# Recognition of a HicA family toxin by a nanobody

The target is a bacterial HicA family toxin from a type II toxin-antitoxin system.

Target sequence: MKVWRLLAKAIRGPGSCRFAEIQILVEALGFRLSRVAGSHHIYTHPGIPEIVNLQDVKGMAKAYQVRQVLKLMRRYNLTLESHE

Starting nanobody sequence: EVQLVESGGGVVQPGGSLRLSCAASGFTLGNYHMYWYRQAAGIERELIAAIFRLDITYYVDSVKGRFTISRDNSENTMYLQMNSLRAEDTGLYYCARDGGDSLEVTFSADSIDSWGQGTLVTVSS

Computed backbone of the complex, before any changes:
């Protein structure tokens, strides 16, 4: 699935996203996986003080965590990284 | 009842600029994800730019930095500002509405439920 489609899906329905889809999305926004503790996947971004916590709940992402990603995207004007 | 009408296409020299408009009727443009697609001769329509709800934007690499998508909700109109035009930008430009909310994983862009008729852009050749 192309990353812009994941972004469109997440904006339309934050509660309908698979965990793996949101991992792809946050990496495309410049976040990097920092550590994993149980189900918690902690991501950091070099230009942003906030962290992103994503949890895998039977293959699905939590809606509030997806909304937090979108909030950070808007707050810091993040764009999808270009990948060749 | 839903209509999308593109305008602003024309013939320009390489390096030139054009501004395309997509006038929407029958719905509130700001409530939908909206797209610009391009179709060159012999090629399928391809996405070039998107403006999602919340005014989040996306551009494909080939137009990034040269094209700007925007919308004016008071005029119910979407725009594509095209700068530094190249011969490969020649084609038919369509605006499209994402009217679907398919939450299933799909492998197609079939969530588009309305297309304009297209406006032709020819870059000096």
């Amino acid at each position: 699935m192309k990353v812009w489609r994941l972004l469109a899906k997440a904006i339309r329905g934050p509660g309908s996203c698979r965990f793996a889809e949101i991992q792809i999305l946050v990496e495309a926004l410049g976040f990097r996986l920092s550590r994993v503790a149980g189900s918690h996947h902690i991501y950091t971004h070099p230009g942003i003080p906030e962290i992103v916590n994503l949890q895998d709940v039977k293959g699905m992402a939590k809606a509030y965590q997806v909304r937090q990603v979108l909030k950070l995207m808007r707050r810091y004007n993040l764009t999808l990284e270009s990948h060749e | 009842e839903v209509q999308l009408v593109e305008s602003g296409g024309g013939v320009v020299q390489p390096g030139g600029s054009l501004r395309l408009s997509c006038a929407a009727s029958g719905f509130t443009l700001g409530n939908y994800h909206m797209y610009w697609y391009r179709q060159a001769a012999g090629i399928e329509r391809e996405l070039i730019a998107a403006i999602f709800r919340l005014d989040i934007t996306y551009y494909v690499d080939s137009v990034k930095g040269r094209f700007t998508i925007s919308r004016d909700n008071s005029e119910n109109t979407m725009y594509l500002q095209m700068n530094s035009l190249r011969a490969e930008d020649t084609g038919l430009y369509y605006c499209a509405r994402d009217g679907g909310d398919s939450l299933e994983v799909t492998f197609s862009a079939d969530s588009i439920d309305s297309w304009g008729q297209g406006t032709l852009v020819t870059v000096s050749s």

The site includes the target's helical stretch from W4 to R12, along with M73 and R74 in another helix and L80 and S82 in a loop. Numbering is sequential along each chain, with no antibody scheme. All structures and binding effects described here are computed predictions, not measurements. Each candidate is made from the best design so far and compared with it.

## S111->F

The binder's S111, in CDR3, has no stable contact with the target. Introduced into this binder, S111->F is a large improvement for predicted binding, and it is carried forward. The new ring rests against target W4 and R5, and binder D98 gains a salt bridge to R5. Phenylalanine probably covers surface that serine is too small to reach.

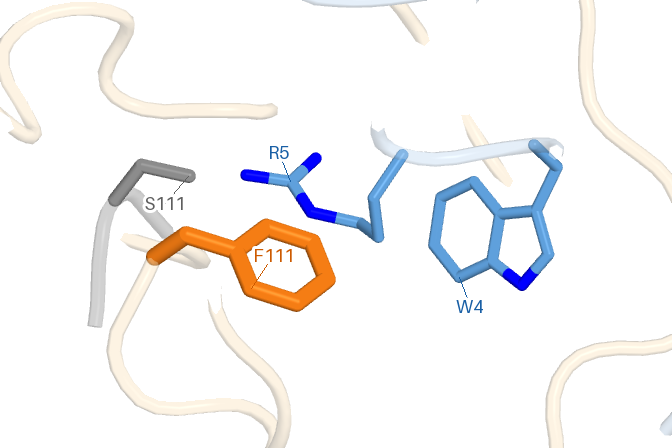
S111->F beside target W4 and R5, with the old side chain gray, the new one orange and target residues blue. Dashes in these pictures mark polar contacts in a single prediction; only those that persist from model to model count as bonds in the text.

## F52->L

In CDR2, F52 lies against target W4, L7, A8 and I11. Under F52->L, predicted binding is far worse, so phenylalanine stays. No reliable pose emerges, but the smaller leucine plausibly fills this nonpolar patch less well.

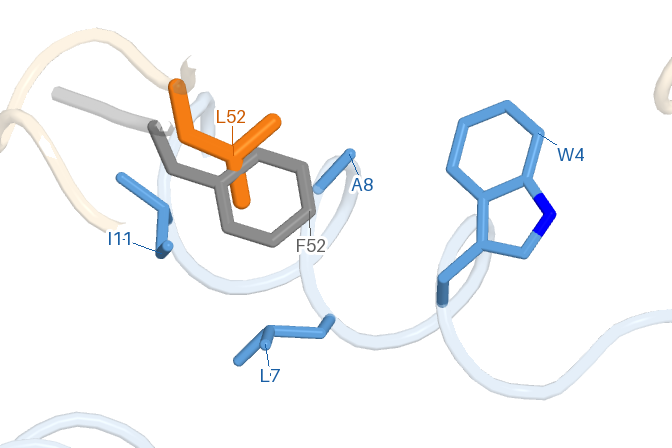
F52->L with target W4, L7, A8 and I11.

## F107->D

F107 of CDR3 makes no lasting target contact. Our model estimates that F107->D boosts binding, and the replacement is kept. D107 only grazes target K2, while binder D98 loses its salt bridge to target R5. These contacts hardly explain the gain, though a negative charge may suit this basic region.

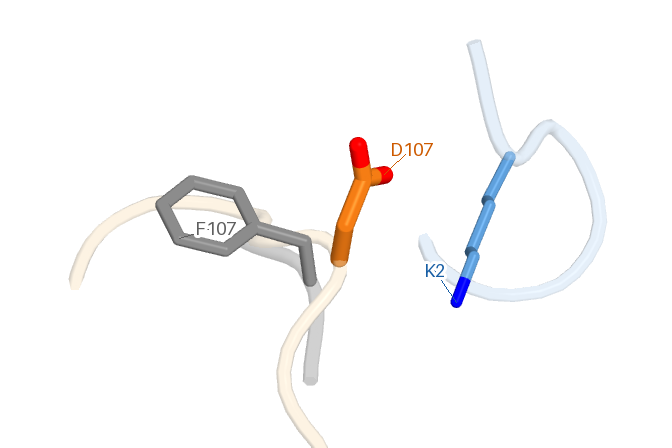
F107->D near target K2.

## E104->G

E104, also in CDR3, has no consistent partner on the target. The binding outlook for E104->G is likely neutral, and it is not adopted. The glycine backbone hydrogen-bonds to target R5, and binder R53 gains packing and a hydrogen bond with target R12. Binder V105 loses its contact with R5, which may offset these gains.

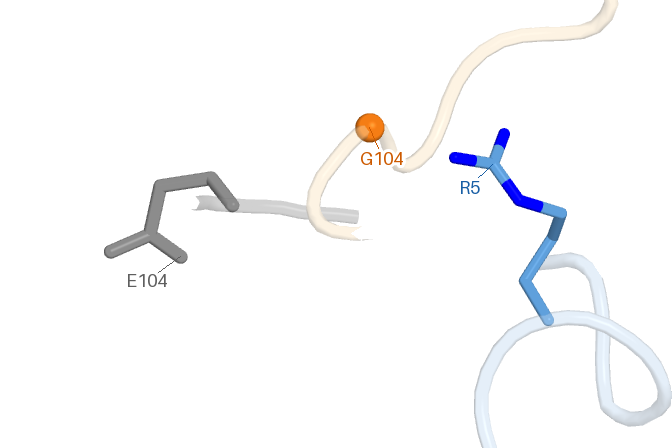
E104->G near target R5, with the old binder laid onto the new pose.

## R53->L/D55->G/G99->S

R53 in CDR2 brushes target I11 and R12, while D55 in CDR2 and G99 in CDR3 have no stable contacts. R53->L/D55->G/G99->S is expected to improve binding, and all three are carried forward. L53 touches the same residues just as lightly, and G55 and S99 remain unengaged. Binder D98 switches its salt bridge from target R12 to R5, and binder V105 now meets target K9. Removing a positive charge near R12 may help, but no single replacement can be credited.

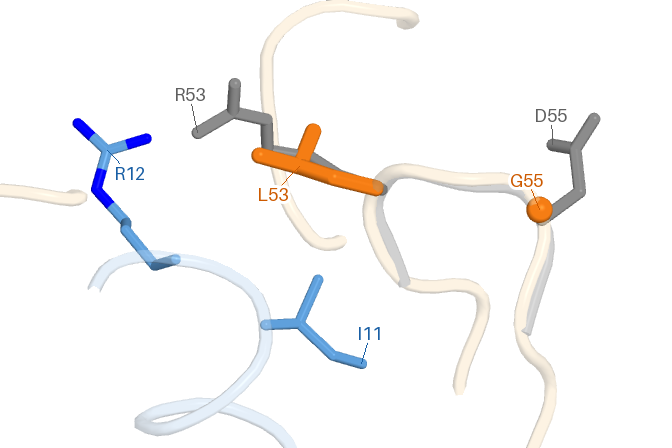
R53->L/D55->G with target I11 and R12.

## L53->F

The binder's new L53 sits at the edge of target I11 and R12. Introduced here, L53->F is a predicted setback for binding, and leucine stays. F53 packs against I11, but binder F52 loses target W4 and binder L54 loses its packing on target R74. The larger ring seems to gain its contact at its neighbors' expense.

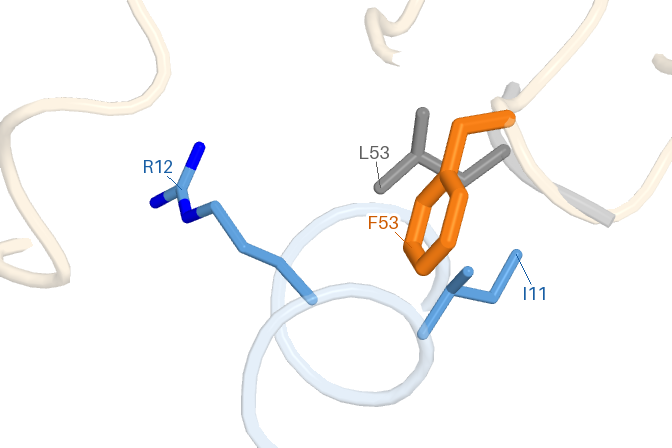
L53->F with target I11 and R12.

## Y35->V/G100->D/E104->N

Y35 in CDR1 rests on target W4, while G100 and E104 in CDR3 graze target R12 and R5, respectively. Under Y35->V/G100->D/E104->N, modelled binding is far worse, and the candidate is dropped. V35 still meets W4, D100 forms a salt bridge with R12, and N104 has no steady partner. Binder D61 stops packing against target S82. Losing the tyrosine ring may outweigh the new salt bridge, although the effects cannot be separated.

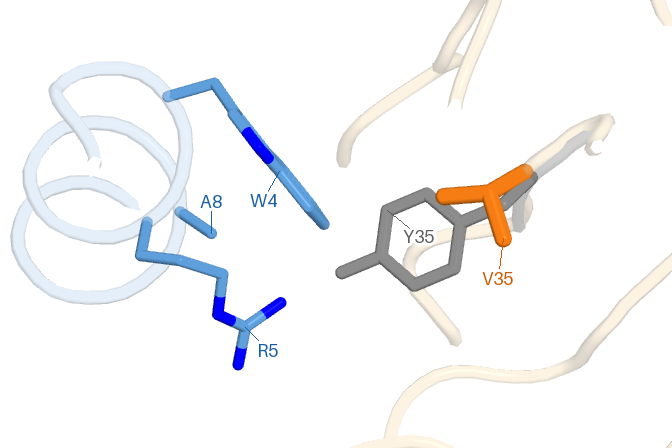
Y35->V with target W4, R5 and A8.

## H33->K/F52->L/V105->L

H33 in CDR1 hydrogen-bonds to the backbone of target A8 and packs against A8 and I11. Binder F52 covers the nonpolar patch, and V105 in CDR3 contacts target M1, R5, L6 and K9. Our model estimates that H33->K/F52->L/V105->L greatly diminishes binding, so none is kept. There is no dependable pose to inspect. F52->L is damaging alone and could account for the result.

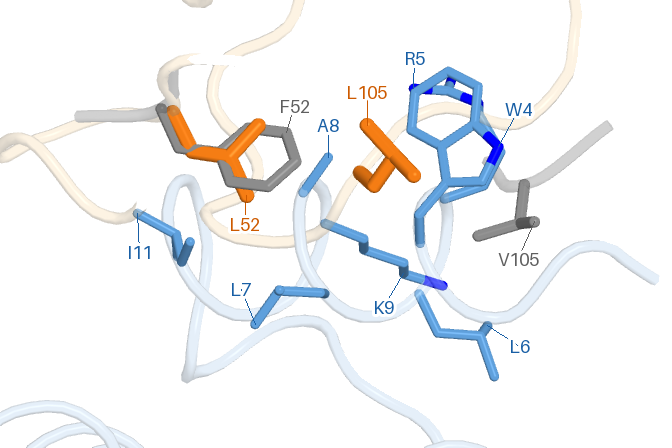
V105->L/F52->L laid onto the earlier design's pose, with target W4 through K9 and I11.

## L103->E

L103 in CDR3 packs against target R12, and its backbone hydrogen-bonds to target K9. For L103->E, the binding outlook is likely neutral, and leucine is retained. E103 only skims K9 and R12. The hydrogen bond from binder K64 to target L80 disappears, as does the salt bridge from binder D98 to target R5. General attraction to the basic surface may compensate.

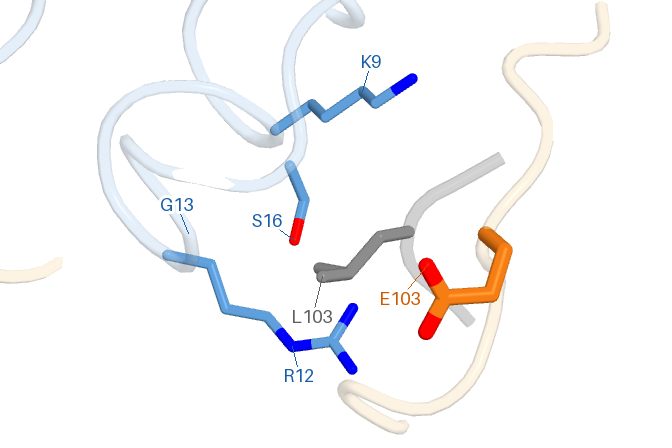
L103->E with target K9, R12, G13 and S16.

## L103->Q

The same binder leucine, with its contacts to target K9 and R12, now gives way to an uncharged polar residue. L103->Q is expected to leave binding about as is, and it is not adopted. Q103 keeps the backbone bond to K9, and the backbone of binder T106 gains one to target R5. Binder K64 and D98 lose the same links as with glutamate. Both results suggest that leucine's packing on R12 is dispensable.

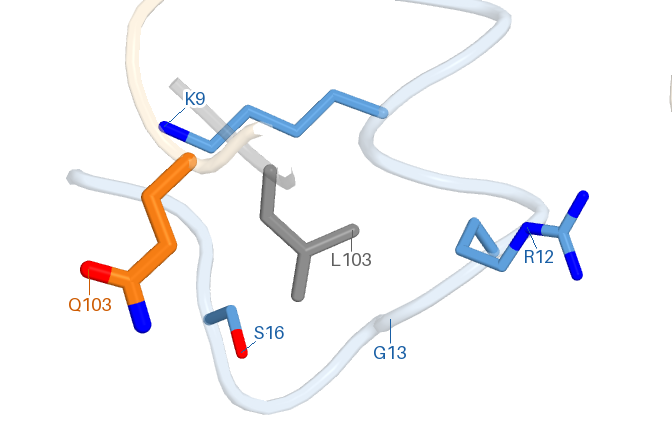
L103->Q with target K9, R12, G13 and S16.

## F52->K

Lysine replaces the binder ring that covers target W4, L7, A8 and I11. Introduced into this binder, F52->K is a large setback for predicted binding and is discarded. The complex cannot be modelled with confidence. A flexible, charged side chain is probably a poor match for such a nonpolar surface.

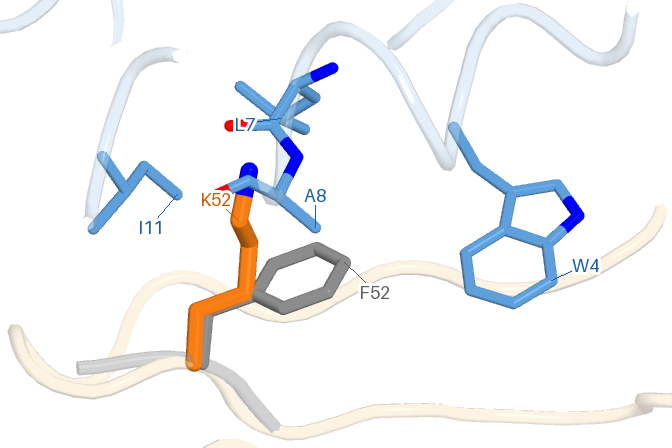
F52->K laid onto the earlier design's pose, with target W4, L7, A8 and I11.

## T106->S

T106 in CDR3 makes glancing contact with target R5. Under T106->S, predicted binding is essentially unaffected, and threonine stays. Serine touches R5 just as lightly, while binder K64 loses its hydrogen bond to target L80. The threonine methyl group appears to contribute little.

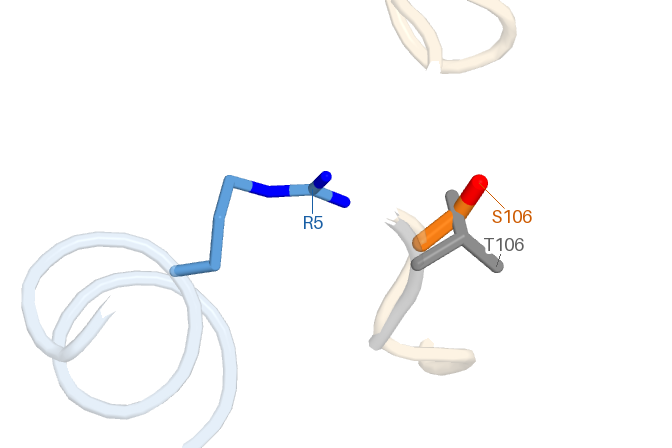
T106->S near target R5.

## Y35->I/L54->W/T106->D

Binder Y35 contacts target W4, and binder T106 grazes target R5. L54 in CDR2 packs against target I11 and R74, with a backbone hydrogen bond to the latter. Our model estimates that Y35->I/L54->W/T106->D sharply diminishes binding, and the set is dropped. I35 still meets W4, W54 keeps R74 but loses I11, and D106 has no stable contact. Poorer nonpolar packing is a plausible cause. As with valine, a branched residue at position 35 accompanies a large loss, but its role is not isolated.

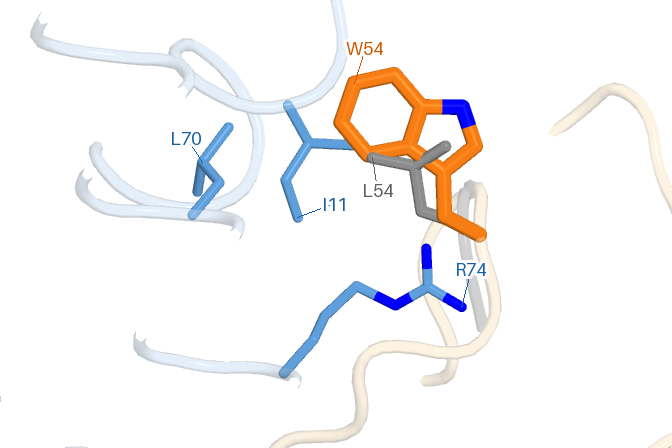
L54->W with target I11, L70 and R74.

## F52->W

This replacement enlarges the binder ring lying on target W4, L7, A8 and I11. The binding outlook for F52->W is likely negative, so phenylalanine remains. Tryptophan keeps those partners, but contacts around it change. Binder H33, T106 and D107 gain contacts with target R12, R5 and M1, respectively, while binder L54, K64 and D98 lose theirs with target I11, L80 and R5. The penalty is milder than for leucine or lysine, suggesting that the patch prefers an aromatic ring of limited size.

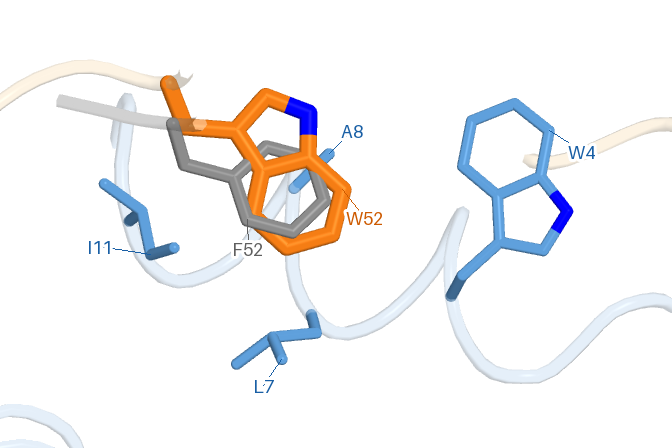
F52->W with target W4, L7, A8 and I11.

## H33->I/S108->D/F111->G

Binder H33 engages target A8 and I11. In CDR3, S108 has no regular partner and F111 rests on target W4 and R5. H33->I/S108->D/F111->G is expected to weaken binding greatly and is not kept. No trustworthy pose results. Glycine removes the ring that helped earlier, and isoleucine cannot make histidine's side-chain hydrogen bond, so either may contribute.

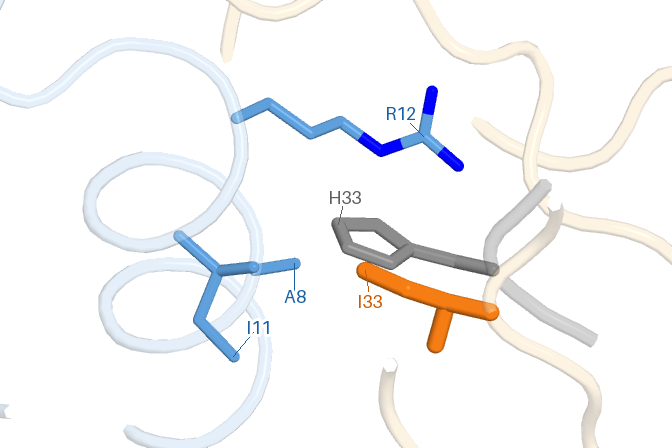
H33->I with target A8, I11 and R12.

## F52->L/L54->E/G100->M

Binder F52 covers the nonpolar patch, L54 spans target I11 and R74, and G100 brushes target R12. Introduced together, F52->L/L54->E/G100->M is a major predicted setback for binding and is set aside. L52 misses target W4, and binder I56 loses I11 and R74. E54 forms a salt bridge with R74, M100 packs against R12, and binder D98 also pairs with R12. The added charge pairs apparently cannot make up for the lost packing.

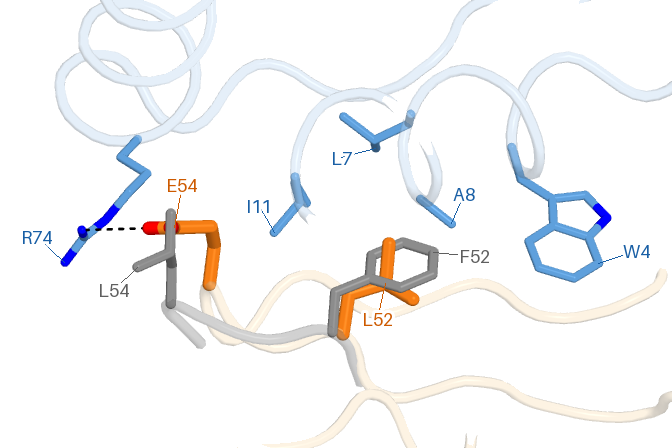
F52->L/L54->E with target W4, L7, A8, I11 and R74.

## H33->F/G100->W/F111->D

Binder H33 hydrogen-bonds to target A8, G100 skims target R12, and F111 lies on target W4 and R5. Under H33->F/G100->W/F111->D, computed binding is far worse, and the best design so far stands. The pose shifts. F33 packs against target A8, I11 and R12 without the hydrogen bond, W100 meets R12, and D111 has no steady contact. Binder F52 also loses W4. Uncovering W4 is a likely cost, although the replacements act together.

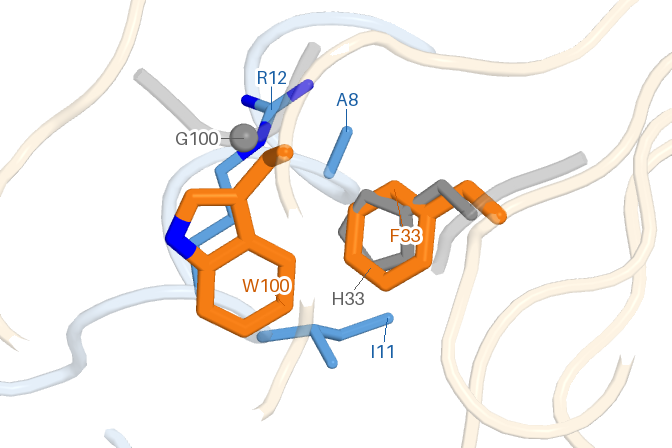
H33->F/G100->W with target A8, I11 and R12.

## F52->L/I56->V/F111->M

Binder F52 and F111 both contact target W4, while I56 in CDR2 packs against target I11, M73 and R74. Our model estimates that F52->L/I56->V/F111->M strongly diminishes binding, and it is not adopted. Neither L52 nor M111 reaches W4, although binder A50 now does, and V56 only grazes target L7 and M73. All three new side chains are nonpolar, which suggests that hydrophobicity is insufficient without matching size and shape. F52->L alone could explain the loss.

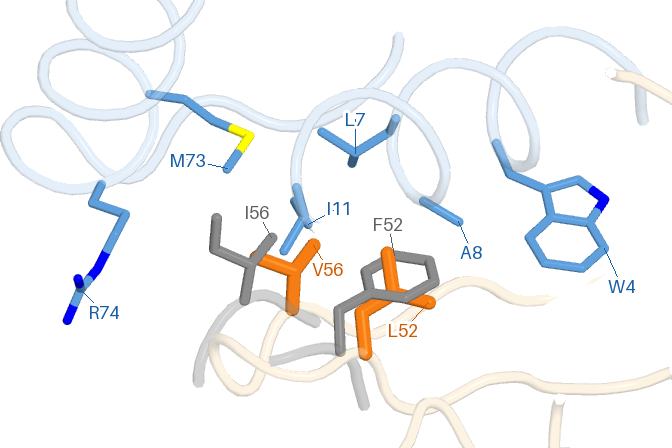
F52->L/I56->V with target W4, L7, A8, I11, M73 and R74.

## What this target wants from a binder

The highest-ranked design carries R53->L/D55->G/G99->S/F107->D/S111->F. It is predicted to bind far better than the start, with a confidently modelled interface.

Final sequence: EVQLVESGGGVVQPGGSLRLSCAASGFTLGNYHMYWYRQAAGIERELIAAIFLLGITYYVDSVKGRFTISRDNSENTMYLQMNSLRAEDTGLYYCARDSGDSLEVTDSADFIDSWGQGTLVTVSS

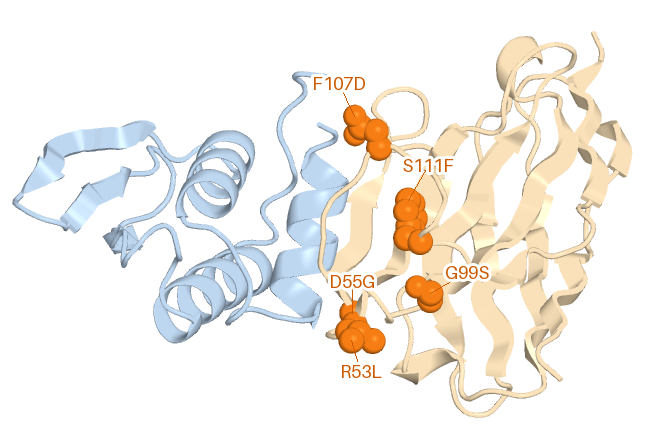
The final complex, with the target pale blue, the binder pale orange and side chains that differ from the start as orange spheres.

The predictions favor aromatic cover around target W4. The clearest evidence is for phenylalanine at binder positions 52 and 111, while binder Y35, L47 and Y58 also pack there. Binder H33 supplies a hydrogen bond to the backbone of target A8, and the aliphatic L54 and I56 span target I11 and R74. Support for keeping H33, Y35, L54 and I56 comes only from combined replacements.

Along the target's basic surface, the predictions favor aspartate over phenylalanine at binder position 107, and they tolerate the single replacements tried at 103, 104 and 106. They disfavor leucine, lysine or tryptophan at 52, phenylalanine in place of leucine at 53, and combinations that gain salt bridges while giving up close nonpolar packing on target W4 and I11.